The starting design is a helical minibinder of 80 residues, set against a histidine kinase from Betaproteobacteria, possibly just one domain of it. All structures and binding changes described here come from a computer model, and none has been observed experimentally.

Target: MAIGFYCNREVVITEPGTNVLEAAQLMRQYHVGTLVVAEKVDGIVRPKGIVTDRDLVLGVMAADLKPDTILVSDIMPDSLYTVRDEESVSETMRIMRSHGVRRILVVDWQGGLQGIVSVDDLIALLTEEMQELAKLIAREQERERATRK

Starting design: QRLSPRERRRVFAAMFAAYSESGGDPEAFFDRLDRPSPDLNPPRRRLFDQMRDALRGSEPVRRRVFGIFYELAAILRSDR

Predicted structure:
């Protein structure tokens, strides 16, 4: 199955010009630890980065900076990691592992944001797939015993 | 009786923990899965036993599941 089918489409989006105080307030309001920083160009939402509550703690609070004077674009990581919505779950995991990220953005062929995949989303999906495999094997073993006399 | 998605994830987590503690060695993995576990009620125990038996009985299935666990363990160690 393509990752675009499984991704979480309920992402909280902010603009690069959002300050850190506003970003923290959005995280609190929507009960999220991650914001997608994006710009809308010609009707397409193009992601620029991800900012997390950890980024706010380490990049602003621990540095004793005033949150209303710092923009999310000033502190968000320079690297943006994406996968195409047509990629497999397995390839998405491989890309996440290779970049060392717990979250990855899903984009369409135009680079438009479709959603986000977290490691927690992957655990839930893989749990269900493992159970289906175990059921299939158990049914085959049961059928083999029933046909032997 | 059907287990909820949350309950199924507990069984998955128990198997993933056994994998992580085994370092990916099949003998150590199954030794851990064969230990008594008071943390699982009877329905969760039944699913656990079914999955353990399936993994023990099929090397191709076991290899695929260990591959998934390997990828997941690496992702979970990420700081980002």
């Amino acid at each position: 199955m393509a990752i675009g089918f499984y991704c979480n489409r309920e992402v909280v989006i902010t603009e690069p010009g959002t300050n850190v105080l506003e970003a923290a307030q959005l995280m609190r309001q929507y009960h999220v630890g991650t914001l997608v920083v994006a710009e809308k160009v010609d009707g397409i939402v193009r992601p620029k980065g991800i900012v997390t509550d950890r980024d706010l703690v380490l990049g602003v609070m621990a540095a004793d900076l005033k949150p209303d004077t710092i923009l999310v674009s000033d502190i968000m990581p320079d690297s943006l990691y994406t996968v195409r919505d047509e990629e497999s779950v397995s390839e998405t995991m491989r890309i996440m592992r290779s970049h060392g990220v717990r979250r990855i953005l899903v984009v369409d062929w135009q680079g438009g944001l479709q959603g986000i995949v977290s490691v927690d989303d992957l655990i839930a999906l893989l749990t269900e797939e493992m159970q289906e495999l175990a059921k299939l094997i158990a049914r085959e073993q049961e059928r083999e015993r029933a046909t032997r006399k | 009786q059907r287990l909820s998605p949350r309950e199924r994830r507990r069984v998955f987590a128990a198997m993933f923990a056994a994998y992580s503690e085994s370092g990916g060695d099949p003998e150590a993995f199954f030794d851990r899965l064969d230990r008594p576990s008071p943390d699982l009620n009877p329905p969760r125990r039944r699913l656990f036993d079914q999955m353990r038996d399936a993994l023990r009985g099929s090397e191709p299935v076991r290899r695929r599941v260990f591959g998934i666990f390997y990828e997941l363990a690496a992702i979970l160690r990420s700081d980002r």

The binder's first and third helices lie along a helical stretch of the target, from I123 to I137. Its fourth helix touches that stretch too and reaches target M93, M96 and R97, while its tail runs beside target G100, V101 and R102. Mutations are always in the binder, and each mutant is made from and compared with the parent sequence, the best design up to that point.

What does R9Q do in the first helix, where the arginine rests against target A124 and T127?

Prediction: Stability is essentially unchanged. Glutamine touches the same residues, suggesting that this contact does not need a positive charge.

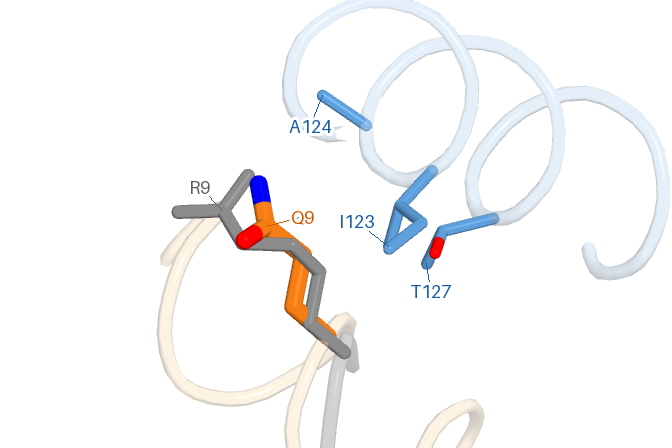
R9Q beside target I123, A124 and T127, with the old side chain in gray, the new one in orange and target residues in blue. In every panel, a dashed line is a polar contact in that particular model; the text counts only contacts that most of the models share.

R77, in the fourth helix, only grazes target R102. How does R77Y fare?

Prediction: The mutant comes out behind, and the model cannot place it reliably on the target. The arginine's faint contact does not explain this.

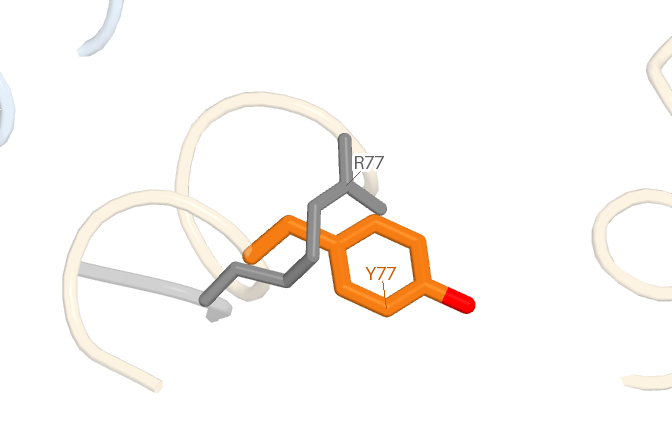
R77Y, with no target residue near enough to be drawn.

In the same helix, E71 lies against target M93 and forms a salt bridge with R97, while L72 touches I123. What happens with E71I+L72F?

Prediction: The pair is predicted to destabilize the complex, leaving its arrangement uncertain. Isoleucine cannot form the salt bridge and phenylalanine may crowd I123, but either mutation could be responsible.

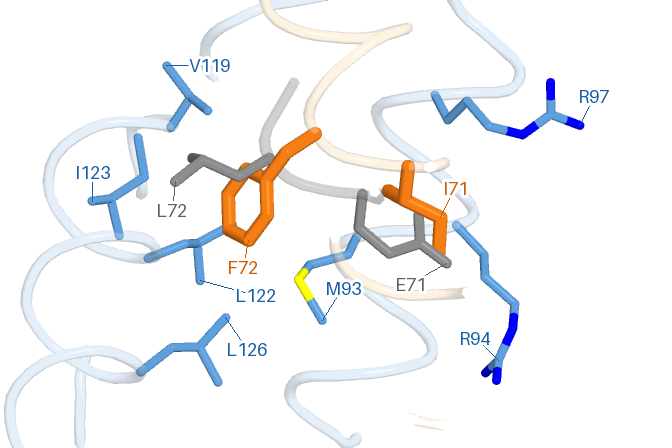
E71I+L72F among target residues including M93, R97 and I123.

I75 nestles among target M93, M96, R97 and V119, and the tail residue R80 touches V101 and hydrogen-bonds to R102, backbone to backbone. What is the effect of I75V+R80S?

Prediction: It comes out behind, with no dependable binding position. Valine may underfill this largely hydrophobic pocket, although a cost from R80S cannot be excluded.

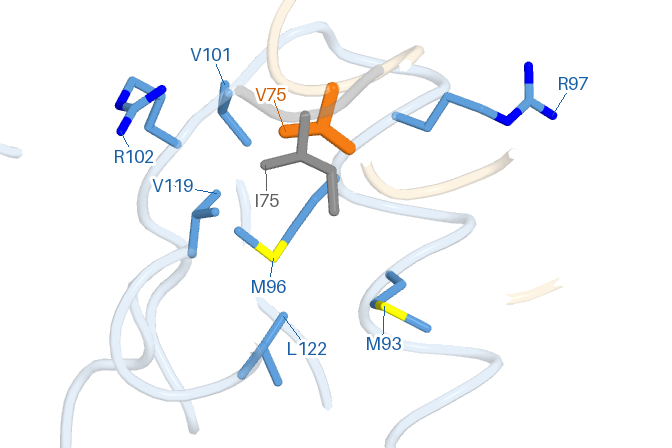
I75V at the pocket around target M93, M96, R97 and V119.

F12, in the first helix, covers target I123, L126, T127 and M130. What follows from F12Q?

Prediction: The mutation is predicted to destabilize the complex, and no clear binding mode emerges. A polar amide is probably a poor substitute for a broad ring on this mostly nonpolar patch.

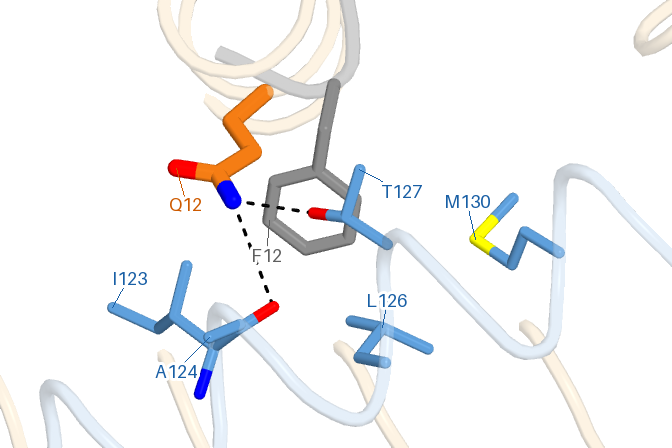
F12Q facing target I123, L126, T127 and M130.

How does I75R+R80H do, replacing the isoleucine between target M93, M96, R97 and V119 and the arginine beside V101 and R102?

Prediction: This mutant falls behind the parent sequence, and its placement is unresolved. Arginine would bring positive charge into a greasy pocket flanked by target arginines, a plausible penalty, though R80H may contribute.

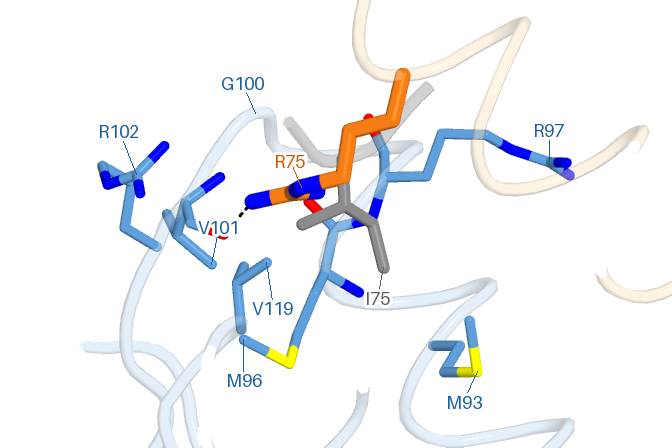
I75R near target M93, M96, R97, R102 and V119.

P5 in the first helix brushes target E128, and Q50 in the third skims A134, K135 and A138. What does P5Y+Q50M change?

Prediction: The two designs come out about level. Y5 meets target A124 and M50 lies against A134 and K135, while binder R9 trades A124 and T127 for I123. The extra packing may be too peripheral to count, or may be offset by that shift. The starting design remains the parent sequence.

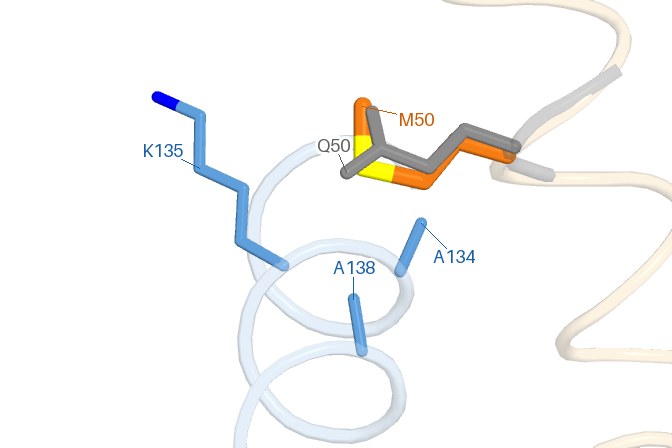
Q50M beside target A134, K135 and A138.

R8, in the first helix, forms a salt bridge with target E128 and a hydrogen bond with Q131. What about R8W?

Prediction: There is no appreciable change. Tryptophan gives up both bonds and leans on target M130, Q131 and A134. Binder R64 gains a salt bridge to target E129, while binder L47 and V65 lose their contacts with Q131 and M130. The gains and losses seem to cancel.

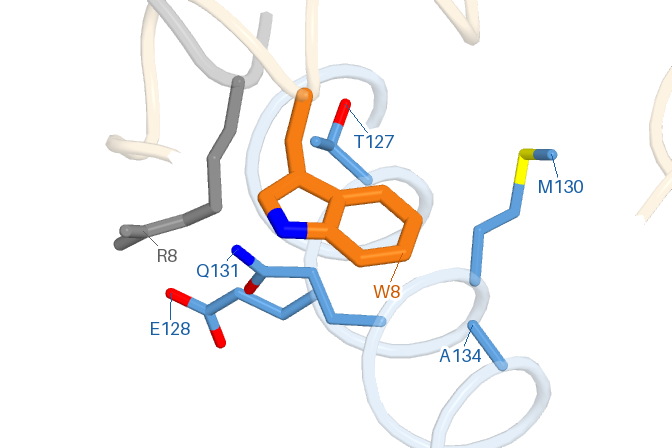
R8W near target E128, M130, Q131 and A134.

A13, next to F12, has no lasting contact with the target. How does A13L compare?

Prediction: A13L is predicted to stabilize the complex and becomes the parent sequence. Leucine just reaches target I123, and binder R9 shifts from T127 onto I123. It may extend the hydrophobic surface around F12, although so light a touch is only a partial explanation.

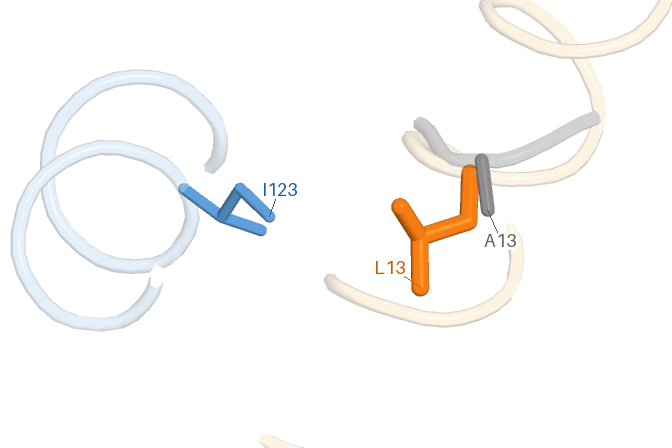
A13L next to target I123.

In this parent sequence, R9 rests on target I123 and E71 on M93. What does R9A+E71N do?

Prediction: The double mutant comes out behind. A9 hardly reaches target T127, while N71 keeps M93 and hydrogen-bonds to R97. Lost packing at position 9 or the missing negative charge at 71 could account for the result.

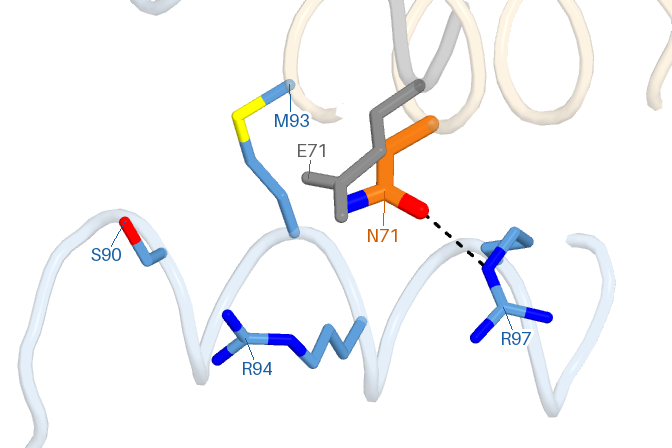
E71N near target S90, M93, R94 and R97.

With E71 against target M93 and A74, one turn along the helix, against R97, what is the effect of E71D+A74G?

Prediction: The pair is predicted to stabilize the complex greatly, and both mutations join A13L in the parent sequence. D71 contacts target M93 and R97 and forms a salt bridge with R97, which G74 only skims. The shorter acid may meet the arginine at a better angle, and glycine may give it room, but neither mutation is tested alone.

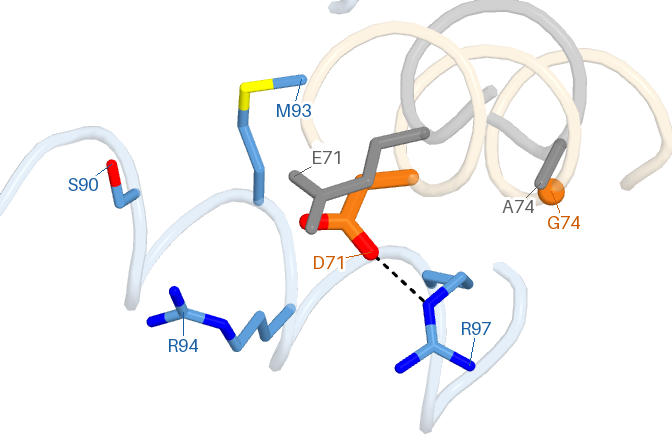
E71D+A74G beside target S90, M93, R94 and R97.

In the tail, S78 sits against target G100 and hydrogen-bonds to its backbone, while its own backbone bonds to R102. What happens with S78D?

Prediction: The mutant comes out far behind. Both hydrogen bonds vanish, leaving a glancing contact with target R102. Serine's small hydroxyl can donate a hydrogen bond and aspartate's carboxylate cannot, which probably outweighs any attraction to the nearby arginine.

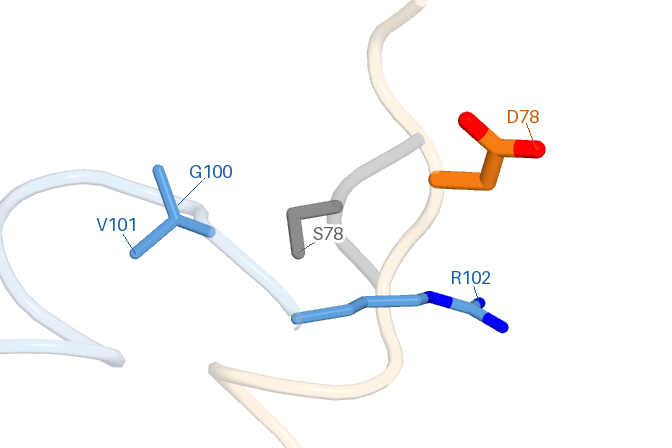
S78D beside target G100, V101 and R102.

What does F12L do where the phenylalanine spans target I123, L126, T127 and M130?

Prediction: It is predicted to destabilize the complex severely. Leucine touches the same residues, and binder S78 even gains a hydrogen bond to the backbone of target V101, so the contacts alone do not explain the loss. Taken with F12Q, it suggests that the ring's size and flat shape matter in addition to its hydrophobicity.

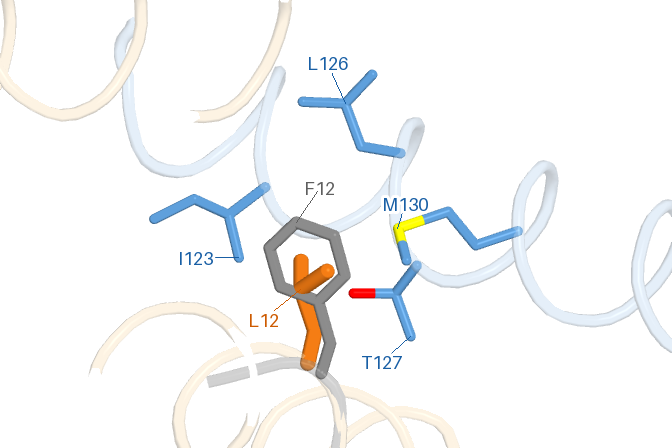
F12L facing target I123, L126, T127 and M130.

M51, in the third helix, leans on target M130. How does M51W fare?

Prediction: It comes out ahead and is carried into the parent sequence. Tryptophan spreads across target M130, Q131 and A134 and hydrogen-bonds to Q131. Binder S58 also gains contact with target I137, and binder R64 forms a salt bridge with E129. A large ring with a hydrogen-bond donor seems well suited to this mixed polar and nonpolar surface.

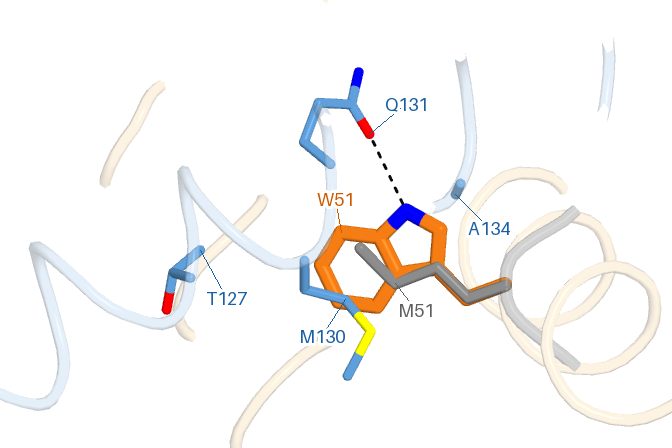
M51W against target T127, M130, Q131 and A134.

R9 now lies on target I123 and A124. What does R9Q do in this setting?

Prediction: The mutant roughly ties with the parent sequence. Glutamine keeps both contacts and adds target T127, again suggesting that the charge is dispensable.

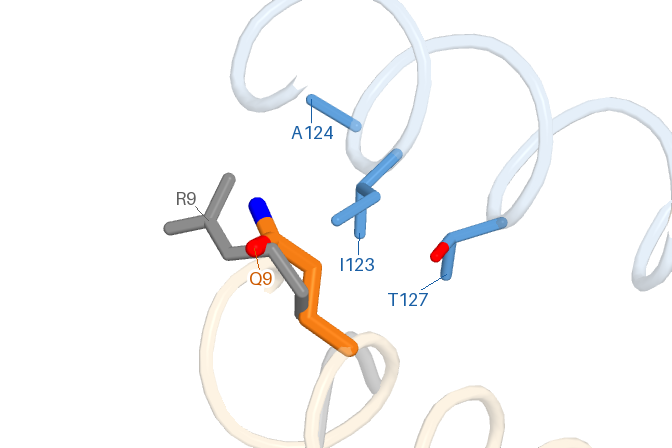
R9Q beside target I123, A124 and T127.

F16, in the first helix, makes no sustained contact with the target. What is the effect of F16V?

Prediction: The complex is about as stable as before. Valine also stays clear of the target. Binder L55 picks up target M130, I68 picks up M93, L72 moves from I123 to L126, and R64 loses its salt bridge with E129. These shifts appear to balance out.

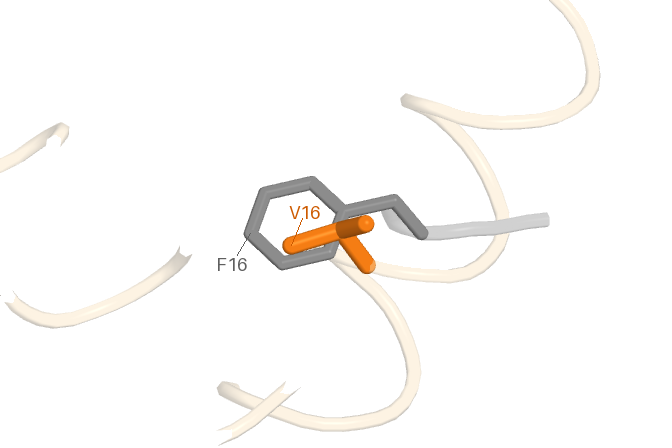
F16V, with no target residue close enough to show.

L33, in the second helix, has no regular partner on the target. What follows from L33A?

Prediction: It makes little difference, probably because the position lies outside the interface. Alanine does not engage the target either, though binder F12 loses contact with target M130 and V61 with L133.

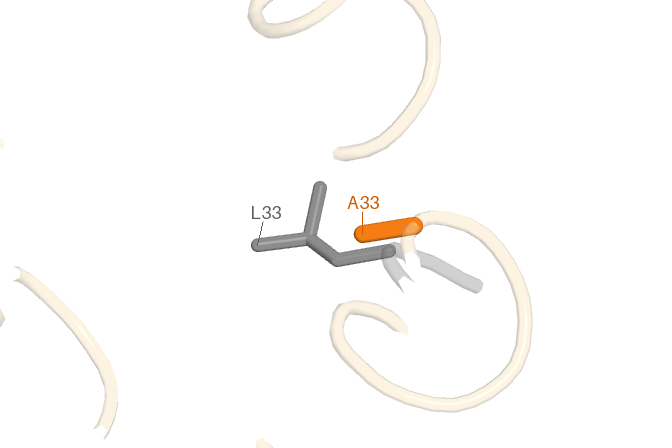
L33A, with no target residue within drawing range.

L47, in the third helix, lightly touches target Q131. How does L47I compare?

Prediction: Neither comes out clearly ahead, and the parent sequence stays. Isoleucine makes the same faint contact, while binder S58 and V61 lose target I137 and L133, respectively. Side-chain branching seems to matter little at this edge.

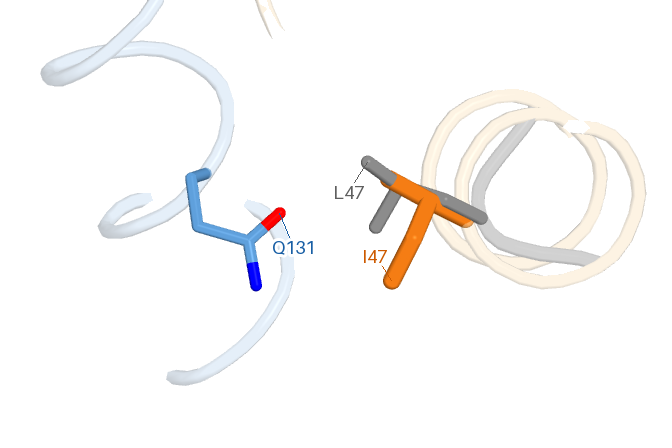
L47I next to target Q131.

The best design overall is A13L+M51W+E71D+A74G. It comes out far ahead of the starting design in the prediction, and its interface is modelled with confidence.

Final design: QRLSPRERRRVFLAMFAAYSESGGDPEAFFDRLDRPSPDLNPPRRRLFDQWRDALRGSEPVRRRVFGIFYDLAGILRSDR

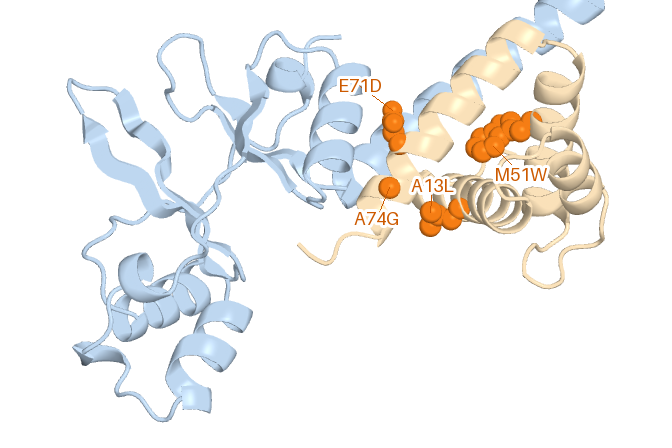
The final complex, with the target in pale blue, the binder in pale orange and side chains that differ from the start as orange spheres.

What does this target want from a binder? The predictions favor broad hydrophobic cover along its helix from I123 to A134: phenylalanine at binder position 12, leucine at 13 beside I123, and tryptophan at 51, where it can also hydrogen-bond to Q131. Near target R97 they favor aspartate at 71 together with glycine at 74. They also favor keeping isoleucine at 75 in the pocket around target M93, M96 and V119, and serine at 78, which helps hold the tail against G100 and R102.

Binder positions 5, 8, 9, 16, 33, 47 and 50 each tolerate a substitution without predicted gain. The predictions argue against glutamine or leucine at 12, aspartate at 78 and tyrosine at 77. They also disfavor removing the acid at 71 and putting a smaller or charged residue at 75, though that evidence comes only from double mutants.